# Substitutions in a minibinder against thioredoxin

The target was thioredoxin from Listeriaceae.

Target sequence: MTSIEIKSLEEFQNHMASEELVYVDFWKDNCPNCKMLDLSFQEFNNSAQAEKVKVLKVKLEEMGENFFFEQDIRQTPTLVLYKGGEELTRLNGFIPPNKIEEILEQNA

Starting binder sequence: DEEEEEEEAYAEAKLKRRKDGKYSVNLEMGYDEDFDFELFRRFSKIFSALMDAPLTAEEVEELFAKLQEVMEEFAKDGGPDEVYTVTFEIEAR

Co-folded model of the target and the binder:
Amino acid sequence: MTSIEIKSLEEFQNHMASEELVYVDFWKDNCPNCKMLDLSFQEFNNSAQAEKVKVLKVKLEEMGENFFFEQDIRQTPTLVLYKGGEELTRLNGFIPPNKIEEILEQNA
Amino acid sequence: DEEEEEEEAYAEAKLKRRKDGKYSVNLEMGYDEDFDFELFRRFSKIFSALMDAPLTAEEVEELFAKLQEVMEEFAKDGGPDEVYTVTFEIEAR
């Protein structure tokens, strides 16, 4: 899968402007559940479905608390699925790899 | 009706039947950098099965028992650097 570290609002908005399905992983340092979610994505990357989605890694320490508040992110990790900039669903905390794949299939 | 309890391990799992017919699952698990990926795969598979309702109450309890076994293997490898809680709800049929 394509995994991109987002470092600016402009980058984020550019990816949201497309019609593609995009996962956004809102995370931070010192976050055990964030590491667990990373492990889930490592396993998901072995799936054929991984070629069909882009994952944006949005870090609190890089993008700032104001950006997280504007996106209504109240805990980390938060995984949000977007299509054409529209939020389709969001999940908080650890999400197992099979669920990541299932959510993608249900919204493709 | 007895909840499973953590004795001395840094892993604990609790299953609670709610009035609305859902199950509440609370997991407390220690995590460190020497994390075993094979244990992670086993944990994830069971966790995903628990999230894929509908399951009978018996099936939920069986999967939960298996999850507890994996959590006990985590505890065997030593103390974690951090502890976190995973809470989710399951609707049993």
């Amino acid at each position: 899968m394509t995994s991109i570290e987002i470092k600016s609002l402009e980058e984020f908005q550019n990816h949201m402007a497309s019609e593609e399905l995009v996962y956004v992983d809102f995370w931070k340092d010192n976050c055990p559940n964030c590491k667990m979610l990373d492990l889930s994505f490592q396993e998901f990357n072995n799936s054929a479905q991984a070629e069909k989605v882009k994952v944006l890694k949005v870090k609190l320490e890089e993008m700032g608390e104001n950006f997280f508040f504007e996106q209504d992110i109240r805990q980390t990790p938060t995984l949000v699925l977007y299509k054409g900039g529209e939020e389709l669903t969001r999940l908080n905390g650890f999400i197992p790899p099979n669920k990541i794949e299932e959510i993608l299939e249900q919204n493709a | 009706d007895e909840e499973e309890e953590e004795e001395e391990a840094y892993a604990e799992a609790k299953l609670k039947r709610r009035k609305d017919g859902k199950y509440s699952v609370n997991l407390e698990m220690g995590y460190d950098e020497d994390f075993d990926f094979e244990l992670f795969r086993r944990f994830s598979k069971i966790f995903s099965a628990l999230m894929d309702a509908p399951l009978t109450a018996e099936e939920v309890e069986e999967l939960f028992a298996k999850l507890q076994e994996v959590m006990e293997e985590f505890a065997k490898d030593g103390g974690p650097d951090e502890v976190y809680t995973v809470t989710f709800e399951i609707e049993a049929r």

All structures and binding effects described here were computed, not measured.

Trial 1. The binder received aspartate in place of Glu33, a loop residue without steady target contact, and tyrosine in place of Phe40, which lay in its first helix against the target's Met36, Leu39, Ser40 and Phe94. The variant was predicted to bind worse. It had no reliable docked structure. The added hydroxyl may have suited this largely nonpolar patch poorly, though neither substitution was tested alone.

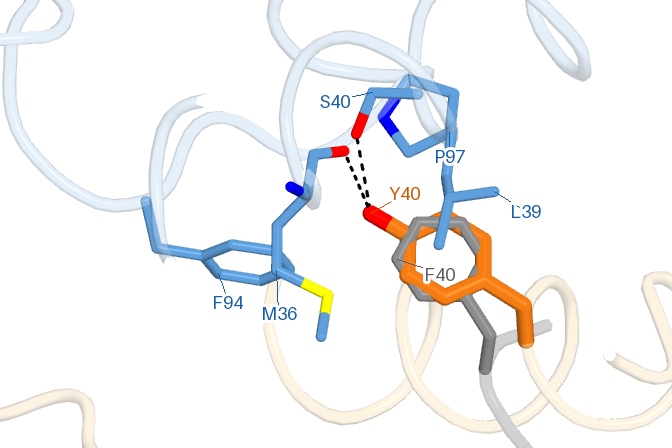
Tyrosine in place of Phe40 near target Met36, Leu39, Ser40 and Phe94, with the old side chain gray, the new one orange and target residues blue. Throughout, dashed lines are the polar contacts of just the one model drawn; a bond that most other predictions lack is treated as absent in the text.

Trial 2. The first helix took tyrosine in place of Phe37, glutamine in place of Arg41 and histidine in place of Ser48. The old residues had, respectively, touched target Leu39, formed a salt bridge with Glu43, and met Pro96 and Asn98. The set was expected to hurt binding. Its placement was uncertain, leaving the cause unclear.

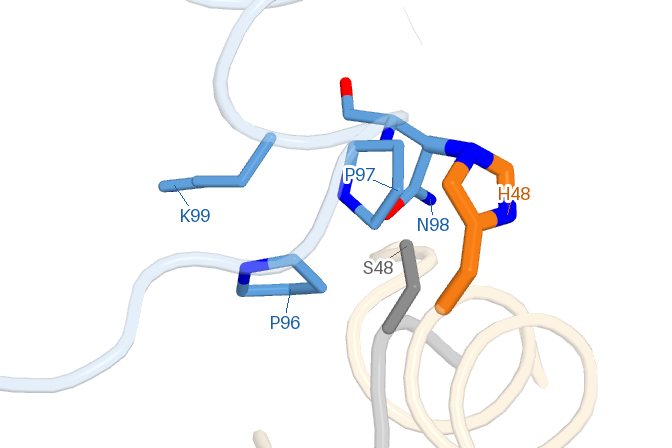
Histidine in place of Ser48, with target Pro96, Pro97, Asn98 and Lys99.

Trial 3. Tyrosine in place of Phe37 was combined with tyrosine in place of Met51 and glutamate in place of Asp52. Phe37 had contacted target Leu39 and Met51 target Pro96, while Asp52 sat near the like-charged target Glu102. This was a poorer predicted binder. No dependable complex emerged; either tyrosine might have been too bulky.

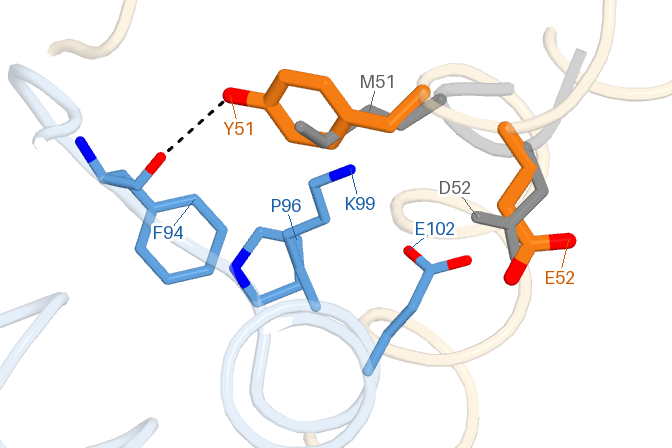
Tyrosine in place of Met51 and glutamate in place of Asp52, with target Phe94, Pro96, Lys99 and Glu102.

Trial 4. Alanine in place of Ser48, which touched target Pro96 and Asn98, accompanied glutamate in place of Asp52, near target Glu102. The pair was predicted to be harmless, and the baseline stayed. Ala48 kept only the Pro96 contact, and Glu52 still put a negative charge beside Glu102, presumably preserving any repulsion.

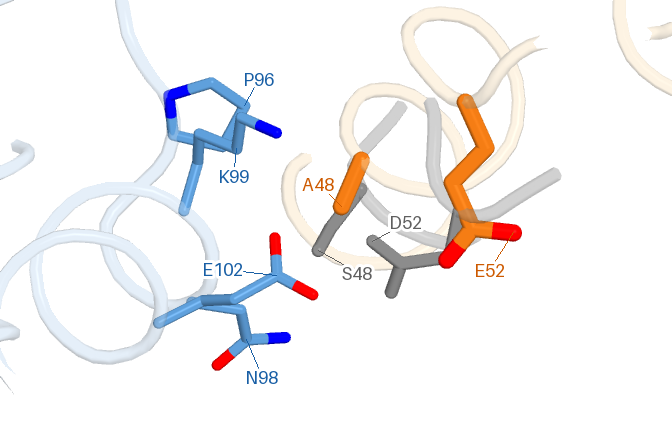
Alanine in place of Ser48 and glutamate in place of Asp52, with target Pro96, Asn98, Lys99 and Glu102.

Trial 5. Tyrosine in place of Phe40, on the target's Met36 patch, was paired with proline in place of Asp52, near target Glu102. The result was expected to be a weaker binder. It could not be placed reliably. The hydroxyl was again a suspect, but proline can also distort a helix.

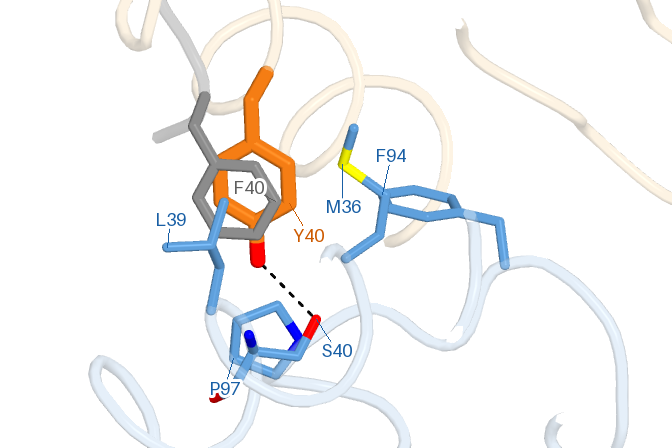
Tyrosine in place of Phe40, with target Met36, Leu39, Ser40, Phe94 and Pro97.

Trial 6. The binder took leucine in place of Tyr31, methionine in place of Phe40 and aspartate in place of Arg41. Tyr31 had reached from a loop to target Lys35 and Leu39, Phe40 had covered the Met36 patch, and Arg41 had paired with Glu43. Together these were predicted to be harmful. The binding geometry was unresolved, but losing the Phe40 ring or setting an acid opposite Glu43 could have contributed.

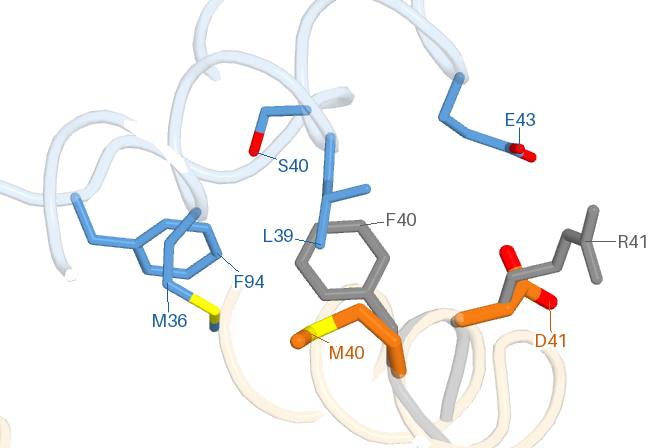
Methionine in place of Phe40 and aspartate in place of Arg41, overlaid on the earlier pose, with target Met36, Leu39, Glu43 and Phe94.

Trial 7. Tyrosine in place of Phe37, beside target Leu39, came with arginine in place of Phe47, which rested on target Phe94 and Pro96. Predicted binding was worse. No convincing complex formed. A charge would plausibly be unwelcome against those two nonpolar rings, although Tyr37 had also appeared in two earlier setbacks.

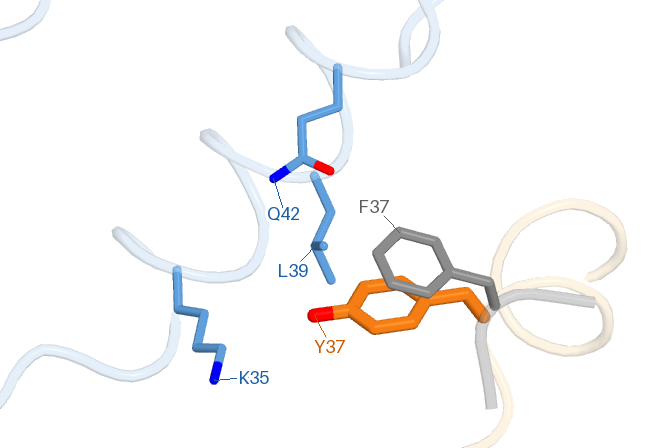
Tyrosine in place of Phe37, overlaid on the earlier pose, with target Lys35, Leu39 and Gln42.

Trial 8. The substitutions were asparagine in place of Phe43, a first-helix residue against target Met36 and Phe94, and aspartate in place of Glu82, a loop residue touching target Pro32. They were expected to hurt binding. The model offered no trustworthy arrangement; small, polar asparagine probably could not replace the ring's hydrophobic packing.

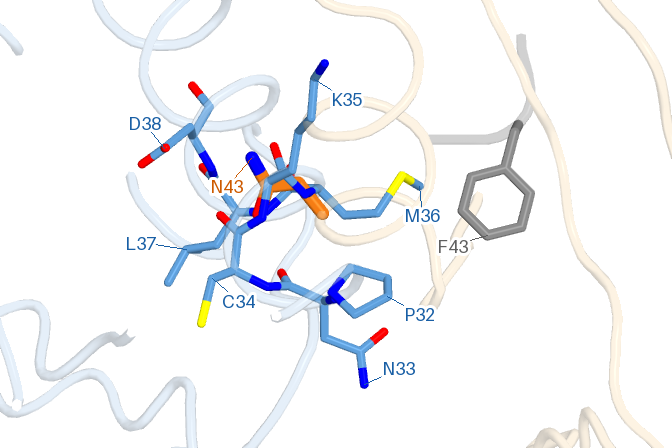
Asparagine in place of Phe43, overlaid on the earlier pose, with target residues Pro32 to Asp38.

Trial 9. Alanine in place of Arg41, the partner of target Glu43, joined valine in place of Phe47, over target Phe94 and Pro96. The variant was predicted to bind about as well as the baseline and was not kept. Ala41 made no steady contact, Val47 retained both partners, and binder Val86 gained target Phe94. The salt bridge therefore seemed dispensable here.

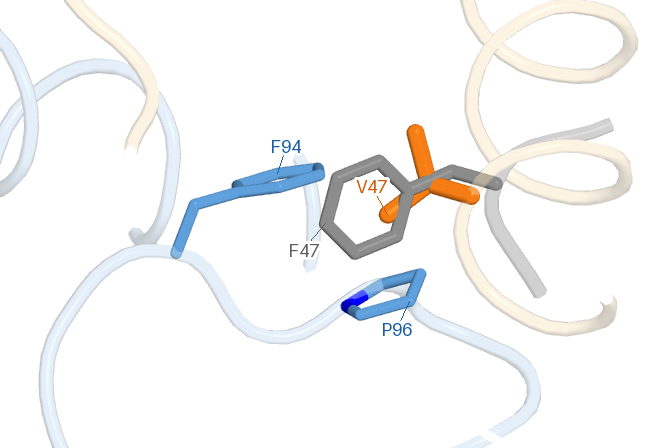
Valine in place of Phe47, with target Phe94 and Pro96.

Trial 10. The binder received valine in place of Tyr31, which touched target Lys35 and Leu39, and leucine in place of Phe47, on target Phe94 and Pro96. Predicted binding hardly changed, so the baseline stood. Leu47 kept its partners, while Val31 lost steady contact and binder Met29 left target Met36. In possible compensation, binder Thr85 made a backbone hydrogen bond to target Asn33, and binder Val86 met target Phe94.

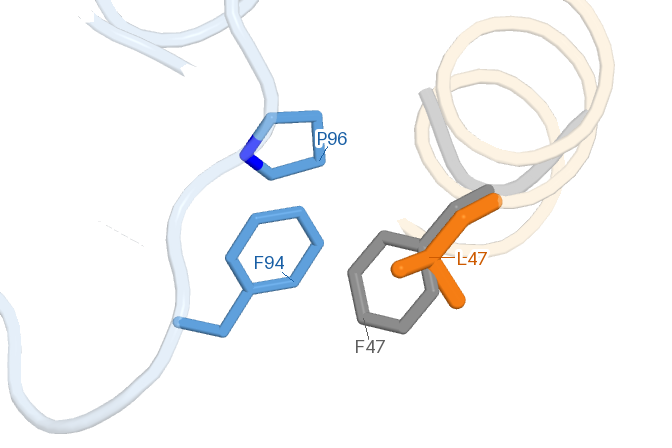
Leucine in place of Phe47, with target Phe94 and Pro96.

Trial 11. Glycine in place of Phe37, against target Leu39, was tried with arginine in place of Glu82, against target Pro32. The pair was predicted to be harmless but was not adopted. Neither new residue held a steady contact, while binder Thr85 and Val86 made the same gains as in trial 10. The Phe37 ring appeared nonessential.

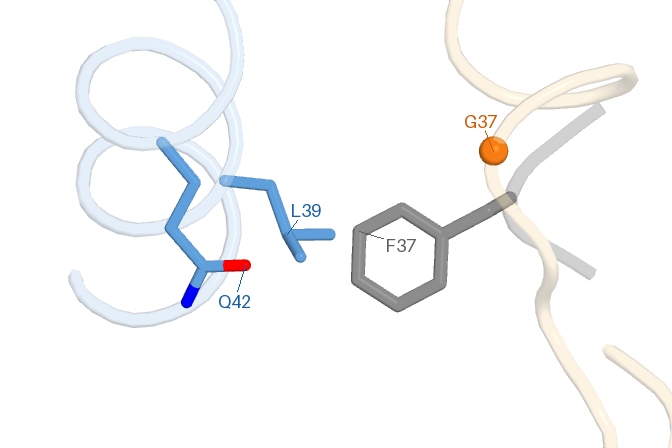
Glycine in place of Phe37, with target Leu39 and Gln42.

Trial 12. This trial combined tyrosine in place of Phe40, on the target's Met36 patch, arginine in place of Ser44, against target Pro97, and isoleucine in place of Val86, a third-strand residue grazing target Asn33. It gave a poorer predicted binder. Docking was inconclusive. Tyr40 was again implicated, though a long arginine might also have crowded Pro97.

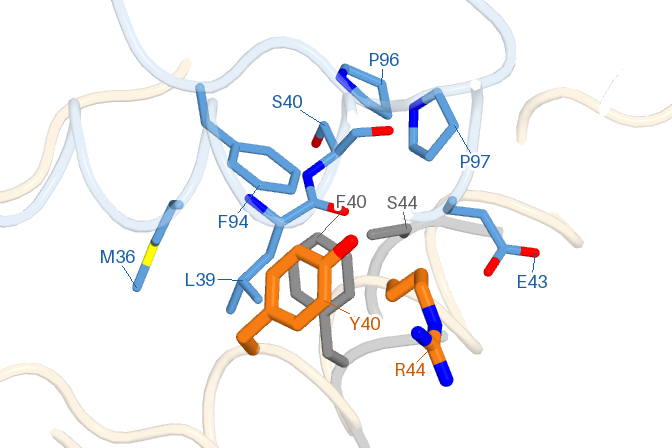
Tyrosine in place of Phe40 and arginine in place of Ser44, with target Met36, Leu39, Phe94 and Pro97.

Trial 13. The first helix took alanine in place of Ser44, against target Pro97, and tyrosine in place of Asp52, near target Glu102. The variant was predicted to bind far better and became the baseline. Ala44 kept Pro97, and Tyr52 lay against target Leu91, Pro96 and Lys99, while binder Met51 lost Pro96. Exchanging a repelled acid for a ring that covered nonpolar surface probably helped, as might alanine's helix preference; their shares were not separated.

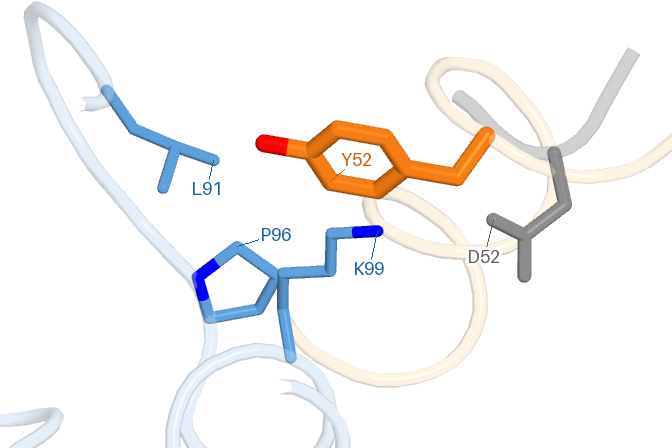
Tyrosine in place of Asp52, with the old binder overlaid on the new pose, near target Leu91, Pro96 and Lys99.

Trial 14. Tryptophan in place of Arg41, which paired with target Glu43, came with aspartate in place of Phe47, on target Phe94 and Pro96. This was expected to be a much weaker binder. No credible complex was obtained. As in trial 7, a charge at binder position 47 may have spoiled the nonpolar contact, and the bulky tryptophan could have added strain.

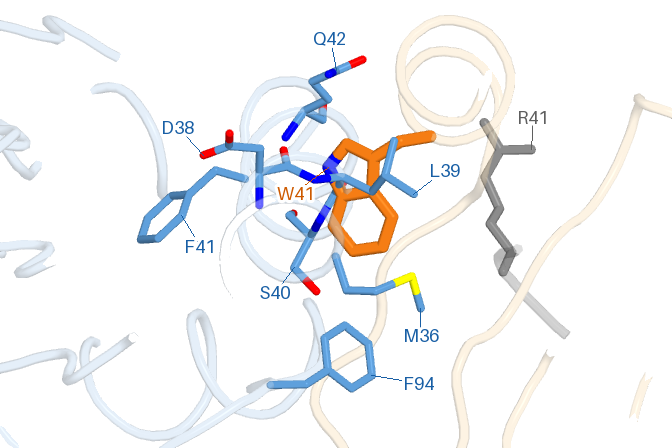
Tryptophan in place of Arg41, overlaid on the earlier pose, with target Met36, Leu39, Ser40 and Phe94.

Trial 15. The third strand received isoleucine in place of Val83 and aspartate in place of Val86, which had only brushed target Pro32 and Asn33, respectively. The pair was predicted to be helpful and was carried forward. Ile83 still skimmed Pro32, Asp86 grazed target Phe94, and binder Tyr31 gained packing on Pro32. These small shifts did not clearly explain the gain.

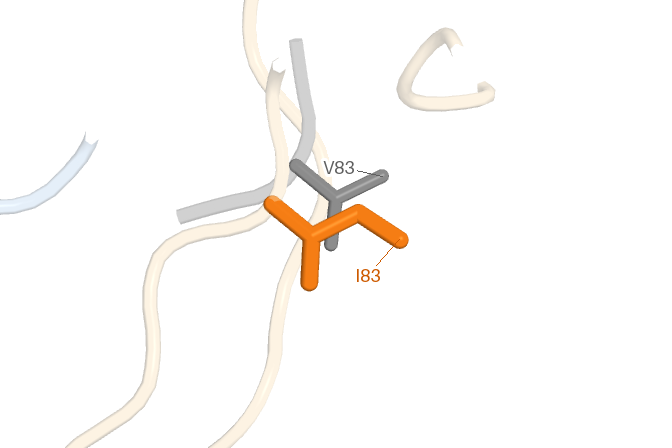
Isoleucine in place of Val83, with no target residue near enough to be drawn.

Trial 16. Methionine in place of Tyr31 accompanied tryptophan in place of Phe47. Tyr31 had touched target Pro32, Lys35 and Met36 and hydrogen-bonded to the Pro32 backbone; Phe47 had covered target Phe94 and Pro96. The expected effect on binding was neutral, and the baseline remained. Met31 held only Met36, Trp47 kept both partners, and binder Tyr84 lost Phe94. A new salt bridge from binder Glu33 to target Lys35 may have offset the losses.

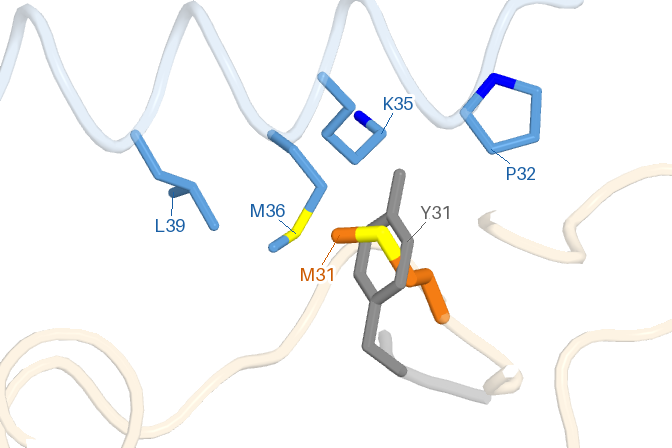
Methionine in place of Tyr31, with target Pro32, Lys35, Met36 and Leu39.

Trial 17. The binder took leucine in place of Tyr31, glycine in place of Ser48 and asparagine in place of Glu82. Tyr31 had the contacts just described, Ser48 touched target Pro96 and hydrogen-bonded to Asn98, and Glu82 by now lacked a steady partner. The variant was predicted to bind better and became the baseline. Leu31 kept the packing without the hydrogen bond, Gly48 only skimmed Pro96, and Asn82 hydrogen-bonded to target Lys35. That bond may have helped, but no substitution could be credited alone.

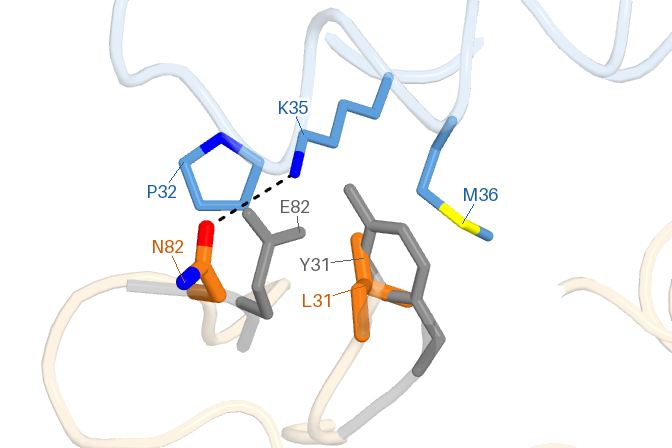
Leucine in place of Tyr31 and asparagine in place of Glu82, with target Pro32, Lys35 and Met36.

The best design carried the substitutions from trials 13, 15 and 17. It was predicted to bind far better than the starting design, with a confidently modelled interface.

Final binder sequence: DEEEEEEEAYAEAKLKRRKDGKYSVNLEMGLDEDFDFELFRRFAKIFGALMYAPLTAEEVEELFAKLQEVMEEFAKDGGPDNIYTDTFEIEAR

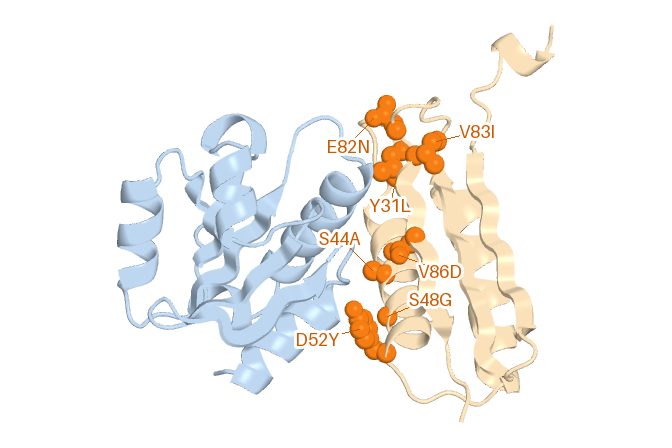
The whole final complex, with the target pale blue, the binder pale orange and side chains that differ from the start as orange spheres.

The predictions favored nonpolar coverage of the target's Met36, Leu39, Phe94 and Pro96, chiefly by binder Phe40, Phe43 and Phe47, supported by Met29, Leu31, Phe35, Phe74 and Tyr84. Every variant replacing Phe40 or Phe43 was a poorer predicted binder, though always with other substitutions present. Position 47 accepted nonpolar side chains from valine to tryptophan. Around this center, the favored binder had small residues at 44 and 48, tyrosine at 52 against target Pro96 and Lys99, and hydrogen bonds from Asn82 and Thr85 to target Lys35 and Asn33. The binder's Phe37 ring and Arg41 salt bridge seemed optional. With the same caution about combined substitutions, the predictions argued against tyrosine at binder positions 37 and 40, a polar residue at 43, charge at 47, bulk at 44 or 48, and an acid facing target Glu43 or Glu102.